Client: My target is a YokE-like PH domain-containing protein from Pseudoleptotrichia goodfellowii. The site spans strands, loops and a helix, mixing exposed hydrophobic side chains with positive charges.

The target sequence is: MNSDRNNEQDESIIKFFEENNIIYEKNYLFVMGFVKVEPMDYFIRAITFRFMPLHYIVLFEKDEIKFYGFKSFKFHPNPELIIKKSEIAEIKLTNNNFLGKLKIFTKSSEEKIKTYDFKVIVGNRKWTKENLEYLRNSEWSSKMI

My starting minibinder, with 63 residues in three helices, is: DEELIKDTYAEVPVVLFDNGIDPDKVSRRTIIRIVKKGLKTPNAPERLALIKEEVAKVVEARQ

The two are predicted to dock like this:
Amino acid sequence: MNSDRNNEQDESIIKFFEENNIIYEKNYLFVMGFVKVEPMDYFIRAITFRFMPLHYIVLFEKDEIKFYGFKSFKFHPNPELIIKKSEIAEIKLTNNNFLGKLKIFTKSSEEKIKTYDFKVIVGNRKWTKENLEYLRNSEWSSKMI
Amino acid sequence: DEELIKDTYAEVPVVLFDNGIDPDKVSRRTIIRIVKKGLKTPNAPERLALIKEEVAKVVEARQ
């Protein structure tokens, strides 16, 4: 049994998926940010110390990306945000050994958010590094810069 | 500058998670204190070291 892959946090994410009949592979990441705000609004909230960034599991399905919220030690089964692959112009997914960046640029909309900006929680998580590589070699790579 | 703030706000929870501490179990006051200390330097290795030093105090206090 390889403990480096399946640390306690990864095990809780897998439990959440299984309890809610969510199909998964290595196509998920743990991220921080605000799903319903433009990057500038996120910046303003950060510098005023009014809000802490929220936590999400982001799941890259075949035709859409789903964001599941984390609150009060629970992941919530109803996604807070769903972005269809057809709505995405490009994805920027980069990382160093400690922190990653996930930016999703959507195709134009007059009143909708055009850019989503998240930080990927990496730290000491081997499973996250494996999942990042999996995603970069998946069908989602066609959207990646 | 914007990216420095975003990175620092992200680095604190990552260090907490790495130490087995759920950031939601740490007071907002404590999180902000650590972020402010990290923001004193734009140098990422130095910032991360400062954050890890502060988180170590949180770990010790909980034992």

Consultant: Every structure and binding effect here is computed, not measured. Each variant is compared with the parent, meaning the best design so far, and all mutations are in the binder.

Client: What happens with Lys6 to Met, Val14 to Tyr and Lys25 to Tyr?

Consultant: In the first helix, Lys6 lies against target Tyr42 and Phe43 and pairs with Asp117, while Val14 meets target Phe98 and Ile121. Lys25, in a loop, has no steady partner. The variant scores far below the parent and has no reliable pose. Tyrosine may crowd position 14, but the mutations cannot be separated.

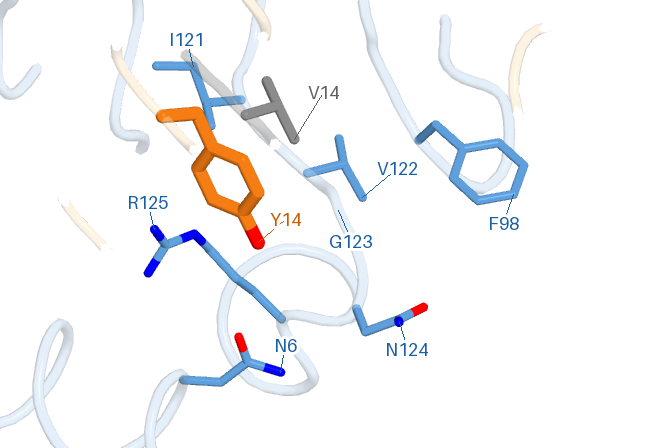
Val14 to Tyr near target Phe98 and Ile121, with the old side chain gray, the new one orange and target residues blue. Here and below, any dashes link polar atoms that lie close in one sampled model; the description keeps to bonds found in a majority of the models.

Client: And Glu11 to Ala?

Consultant: Glu11, in the first helix, rests on target Phe98. The predicted effect is negative. Alanine only grazes target Phe98 and Leu99, suggesting that a longer side chain supplies useful packing even when its tip is charged.

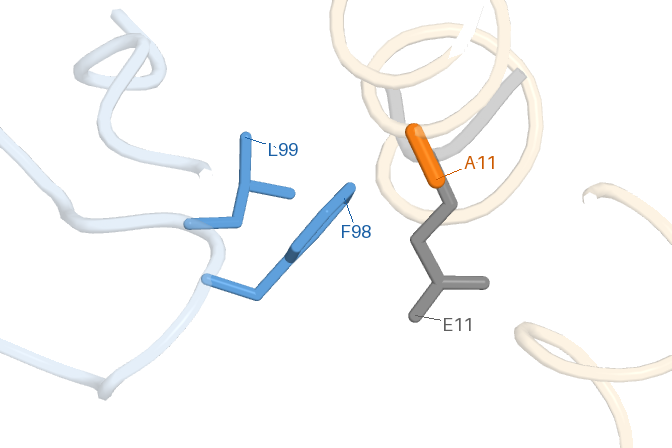
Glu11 to Ala beside target Phe98 and Leu99.

Client: What about Lys6 to Arg?

Consultant: Lys6 combines aromatic packing with its salt bridge to target Asp117. The swap is predicted to diminish binding. Arginine keeps the bridge but leaves target Tyr42 and Phe43, and binder Tyr9 loses a hydrogen bond to the target backbone. Fit may matter more than charge here.

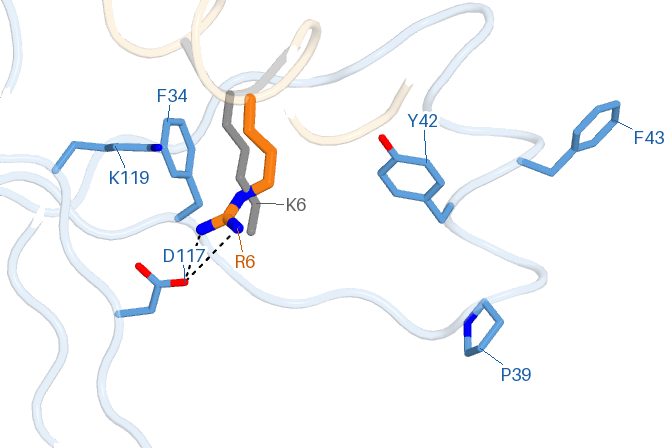
Lys6 to Arg with target Tyr42, Phe43 and Asp117.

Client: How does Phe17 to Tyr fare?

Consultant: Phe17, late in the first helix, sits against target Phe30, His55 and Ile121. This variant scores far above the parent and replaces it. Tyrosine still contacts target Phe30 and His55 and adds a hydrogen bond to that histidine, while binder Asp22 gains one to target Ser72. The hydroxyl probably anchors the ring to a polar partner within a hydrophobic patch.

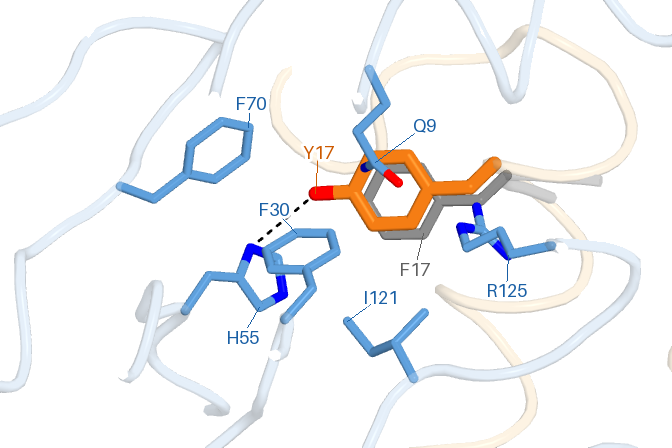
Phe17 to Tyr among target Phe30, His55 and Ile121.

Client: What of Asp22 to Asn with Lys36 to His?

Consultant: Asp22, in the loop after the first helix, hydrogen-bonds to target Ser72; Lys36, in the second helix, has no lasting contact. The predicted effect is strongly negative. Asn22 lies against target Phe73 instead, and His36 stays free. Binder Tyr17 and Asp24 lose their hydrogen bonds to target His55 and Ser72, so the loop change is the likelier cause, though it is not isolated.

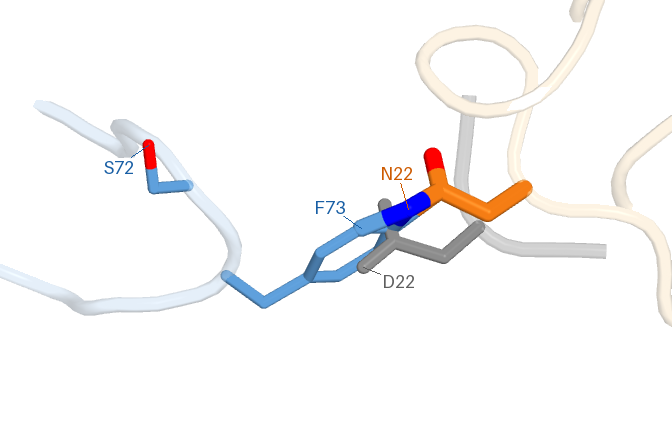
Asp22 to Asn beside target Ser72 and Phe73.

Client: And Tyr17 to Trp?

Consultant: Tyr17 touches target Phe30 and bonds to His55. Tryptophan scores far below it. The larger ring contacts target Phe30, His55 and Ile121, but the histidine hydrogen bond disappears, as does the one from binder Asp22 to target Ser72. Aromatic bulk apparently cannot replace a well-placed hydroxyl.

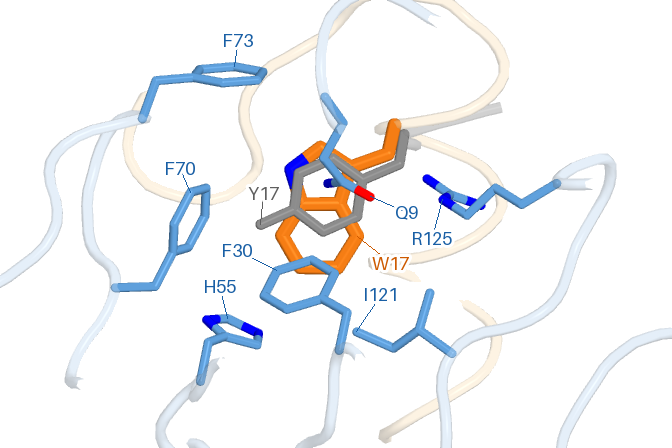
Tyr17 to Trp among target Phe30, His55 and Ile121.

Client: How about Val14 to Ile, Gly20 to Asn and Ser27 to Pro?

Consultant: Val14 contacts target Phe98 and Ile121, while the other two are loop residues without steady partners. Together the mutations are predicted to diminish binding. Ile14 adds target Met32 and Leu99, Asn20 reaches target Arg5, and Pro27 stays off the interface. These gains do not explain the result; altered loop geometry is one possibility.

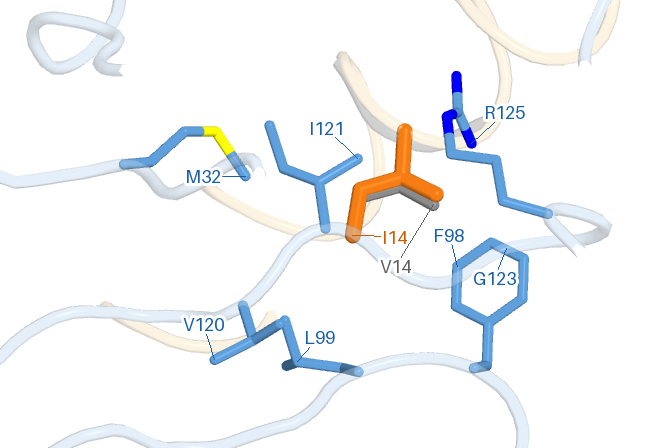
Val14 to Ile with target Met32, Phe98, Leu99 and Ile121.

Client: What do Glu2 to Gln and Leu48 to His do?

Consultant: Glu2, at the start of the first helix, has no stable contact in this parent; Leu48, in the third, leans on target Phe98. The pair scores below the parent. Gln2 meets target Phe43, and His48 still touches Phe98. Polar histidine may suit that ring less than leucine does, though either mutation could be responsible.

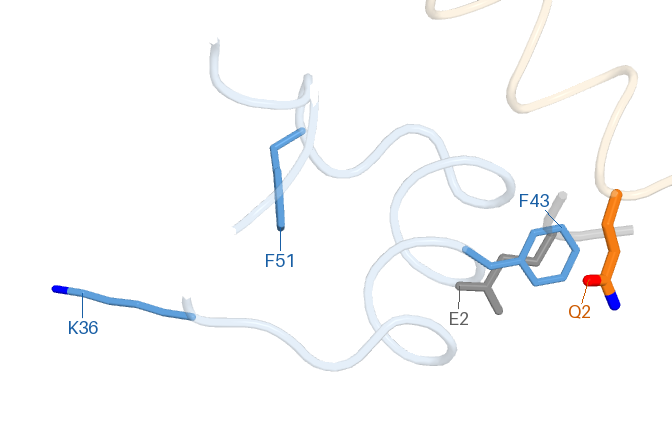
Glu2 to Gln near target Phe43 and Phe51.

Client: And Ile5 to Val, Asp22 to Tyr and Arg28 to Leu?

Consultant: Ile5, in the first helix, touches target Ile47, and Asp22 bonds to target Ser72. Arg28, in the second helix, bonds to the backbone of target Phe49. The predicted effect is sharply negative, with no dependable placement of the binder. Removing two hydrogen-bonding side chains could account for that, but blame cannot be assigned to one.

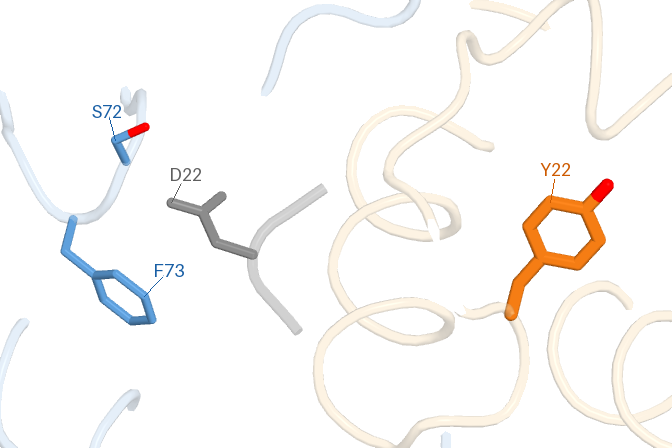
Asp22 to Tyr, laid onto the parent's pose, near target Ser72 and Phe73.

Client: What about Asp7 to Phe, Tyr17 to Phe and Gly20 to Ala?

Consultant: Asp7, in the first helix, touches target Leu99 and pairs with Lys119. Tyr17 bonds to target His55, and Gly20 has no regular partner. The variant scores far below the parent, and its pose is uncertain. Losing the hydroxyl probably contributes, given the earlier comparison at position 17, and losing the acid may add to the cost.

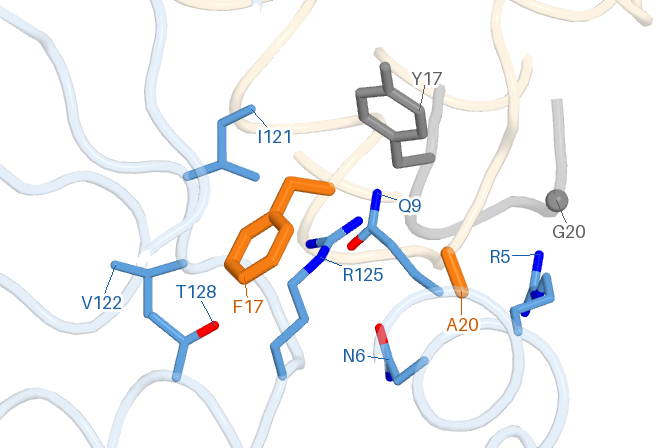
Tyr17 to Phe and Gly20 to Ala, laid onto the parent's pose, near target Arg5, Ile121 and Arg125.

Client: How do Glu2 to Arg, Tyr9 to Phe and Pro13 to Ile fare?

Consultant: All lie in the first helix, where Glu2 is unpartnered, Tyr9 touches target Phe51 and Pro13 touches target Met32. The set is predicted to boost binding, and this becomes the parent. Arg2 pairs with target Asp41, Phe9 meets target Met52 and Pro53, and Ile13 spans target Met32 and Met52. Binder Tyr17 also packs more extensively. Fuller hydrophobic coverage and removal of a helix-straining proline are plausible reasons, but the credit belongs to the group.

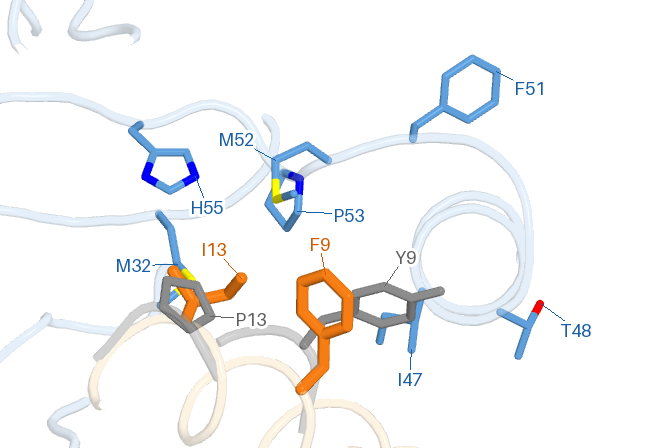
Tyr9 to Phe and Pro13 to Ile with target Met32, Phe51, Met52 and Pro53.

Client: What of Arg2 to Lys with Glu11 to Arg?

Consultant: Arg2 has its bridge to target Asp41, and Glu11 rests on target Phe98. The variant scores about level with the parent, which stays. Lys2 only brushes target Ile44, Arg11 lies against target Leu99, and binder Asp7 loses its bridge to target Lys119. Position 11 may tolerate either charge if the side chain is long enough to pack.

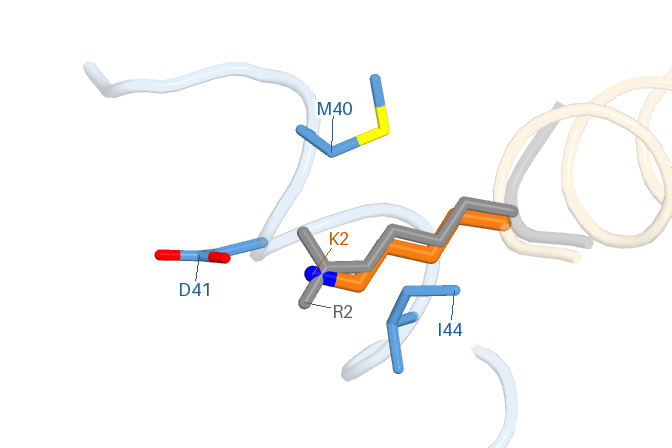
Arg2 to Lys near target Asp41 and Ile44.

Client: And Lys6 to Ile with Val15 to Ser?

Consultant: Lys6 contacts target Phe43 and Asp117; Val15, further along the same helix, touches target Phe98. The predicted effect is positive, and both mutations carry forward. Ile6 settles against target Phe34. Ser15 hardly reaches Phe98, but binder Lys52 now meets that target ring. Nonpolar packing at position 6 may outweigh the lost salt bridge, although neither mutation appears alone.

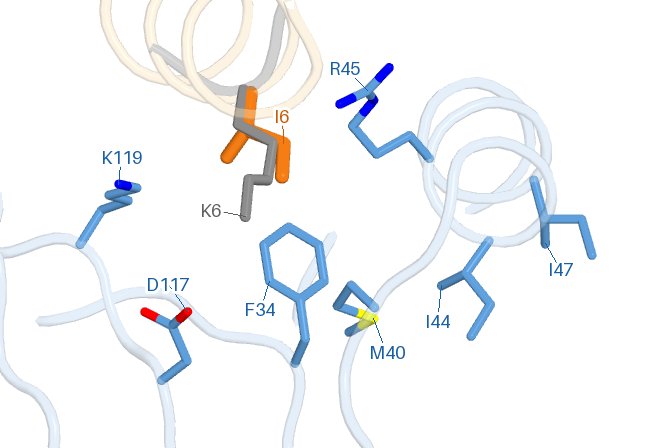
Lys6 to Ile with target Phe34 and Asp117.

Client: What happens with Arg29 to Glu?

Consultant: Arg29, in the second helix, makes no sustained target contact. The predicted effect is roughly neutral, so the parent stands. Glu29 finds no partner either, which probably explains why reversing the charge matters so little.

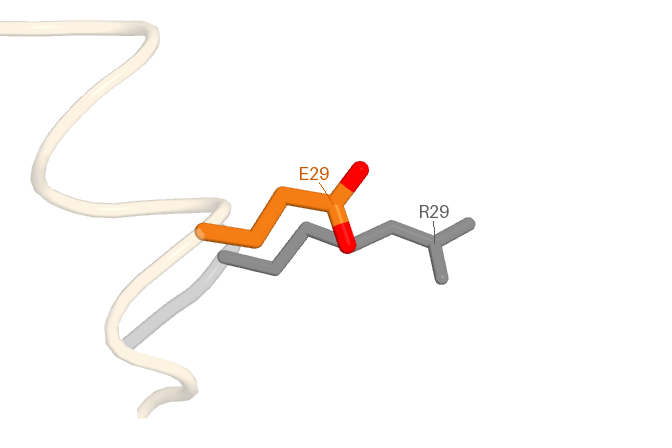
Arg29 to Glu, with no target residue close enough to draw.

Client: How about Arg28 to Tyr with Lys36 to Glu?

Consultant: In this parent, Arg28 only skims target Phe49, Arg50 and Phe51, and Lys36 is free. Predicted binding is essentially unchanged, and neither mutation is kept. Tyr28 bonds to the backbone of target Ala46 and lies against Ile47 and Arg50, while Glu36 stays free. Losses elsewhere, including binder Ile6 leaving target Phe34, may offset the gains.

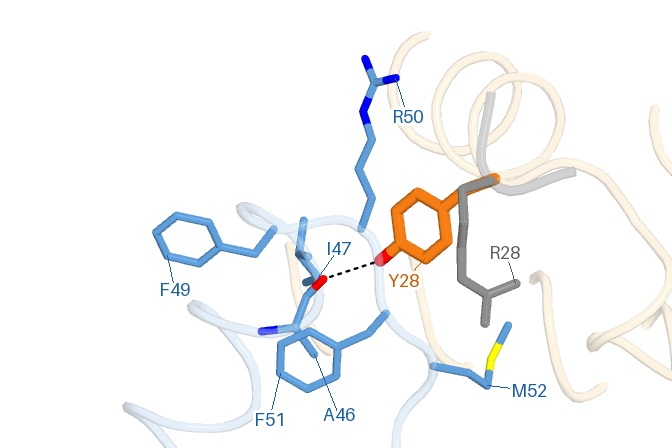
Arg28 to Tyr beside target Ala46, Ile47 and Arg50.

Client: And Asp7 to Ala, Ala10 to Pro and Asp18 to Asn?

Consultant: Asp7 and Ala10 both contact target Leu99 and Lys119. Asp18, near that helix's end, pairs with target Arg125 and hydrogen-bonds to target Arg5 and Asn124. The combination is predicted to diminish binding greatly, and no convincing pose emerges. It removes two salt-bridging acids and puts proline inside a helix, any of which could be costly.

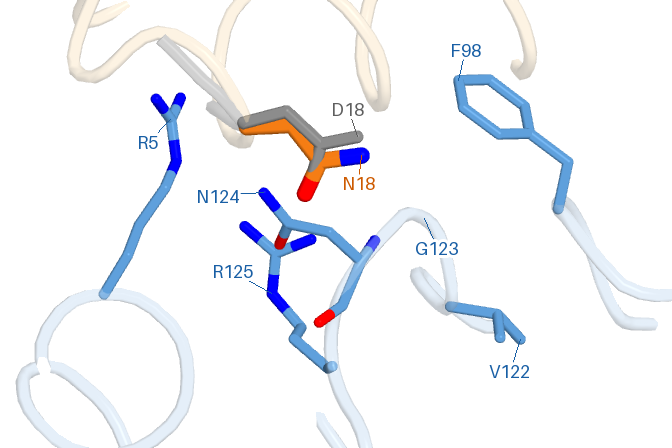
Asp18 to Asn, laid onto the parent's pose, near target Arg5, Asn124 and Arg125.

Client: Which design is best overall?

Consultant: The one carrying Glu2 to Arg, Lys6 to Ile, Tyr9 to Phe, Pro13 to Ile, Val15 to Ser and Phe17 to Tyr. It scores far above the start, with a confidently predicted interface.

Its sequence is: DRELIIDTFAEVIVSLYDNGIDPDKVSRRTIIRIVKKGLKTPNAPERLALIKEEVAKVVEARQ

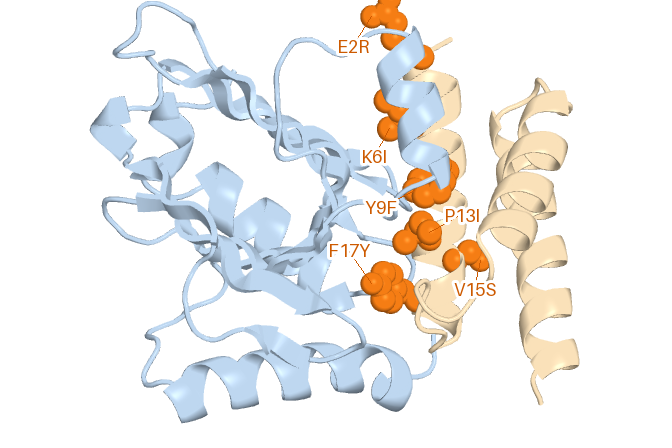
The whole final complex, with the target pale blue, the binder pale orange and side chains that differ from the start as orange spheres.

Client: So what does this target want from a binder?

Consultant: The predictions favor an interface carried by the first helix. The clearest preference is tyrosine at 17, its ring among target Phe30, Phe70, Phe73 and Ile121 and its hydroxyl at His55. A long side chain also seems useful at 11.

On evidence from grouped mutations, they favor hydrophobic residues at 6, 9 and 13, facing target Phe34, Pro53, Met32 and Met52, with binder Val14 and Leu48 against target Phe98. Around that core, the best model places binder Glu3 and Asp7 at target Lys119, Asp18 at target Arg125, and Asp22 at target Ser72.

They disfavor phenylalanine or tryptophan at 17, arginine at 6 and alanine at 11. Every combination that enlarges Val14 or replaces Asp7, Asp18 or Asp22 also scores below its parent, including the one that puts proline at 10. Charge changes at outlying positions such as 29 offer no predicted gain.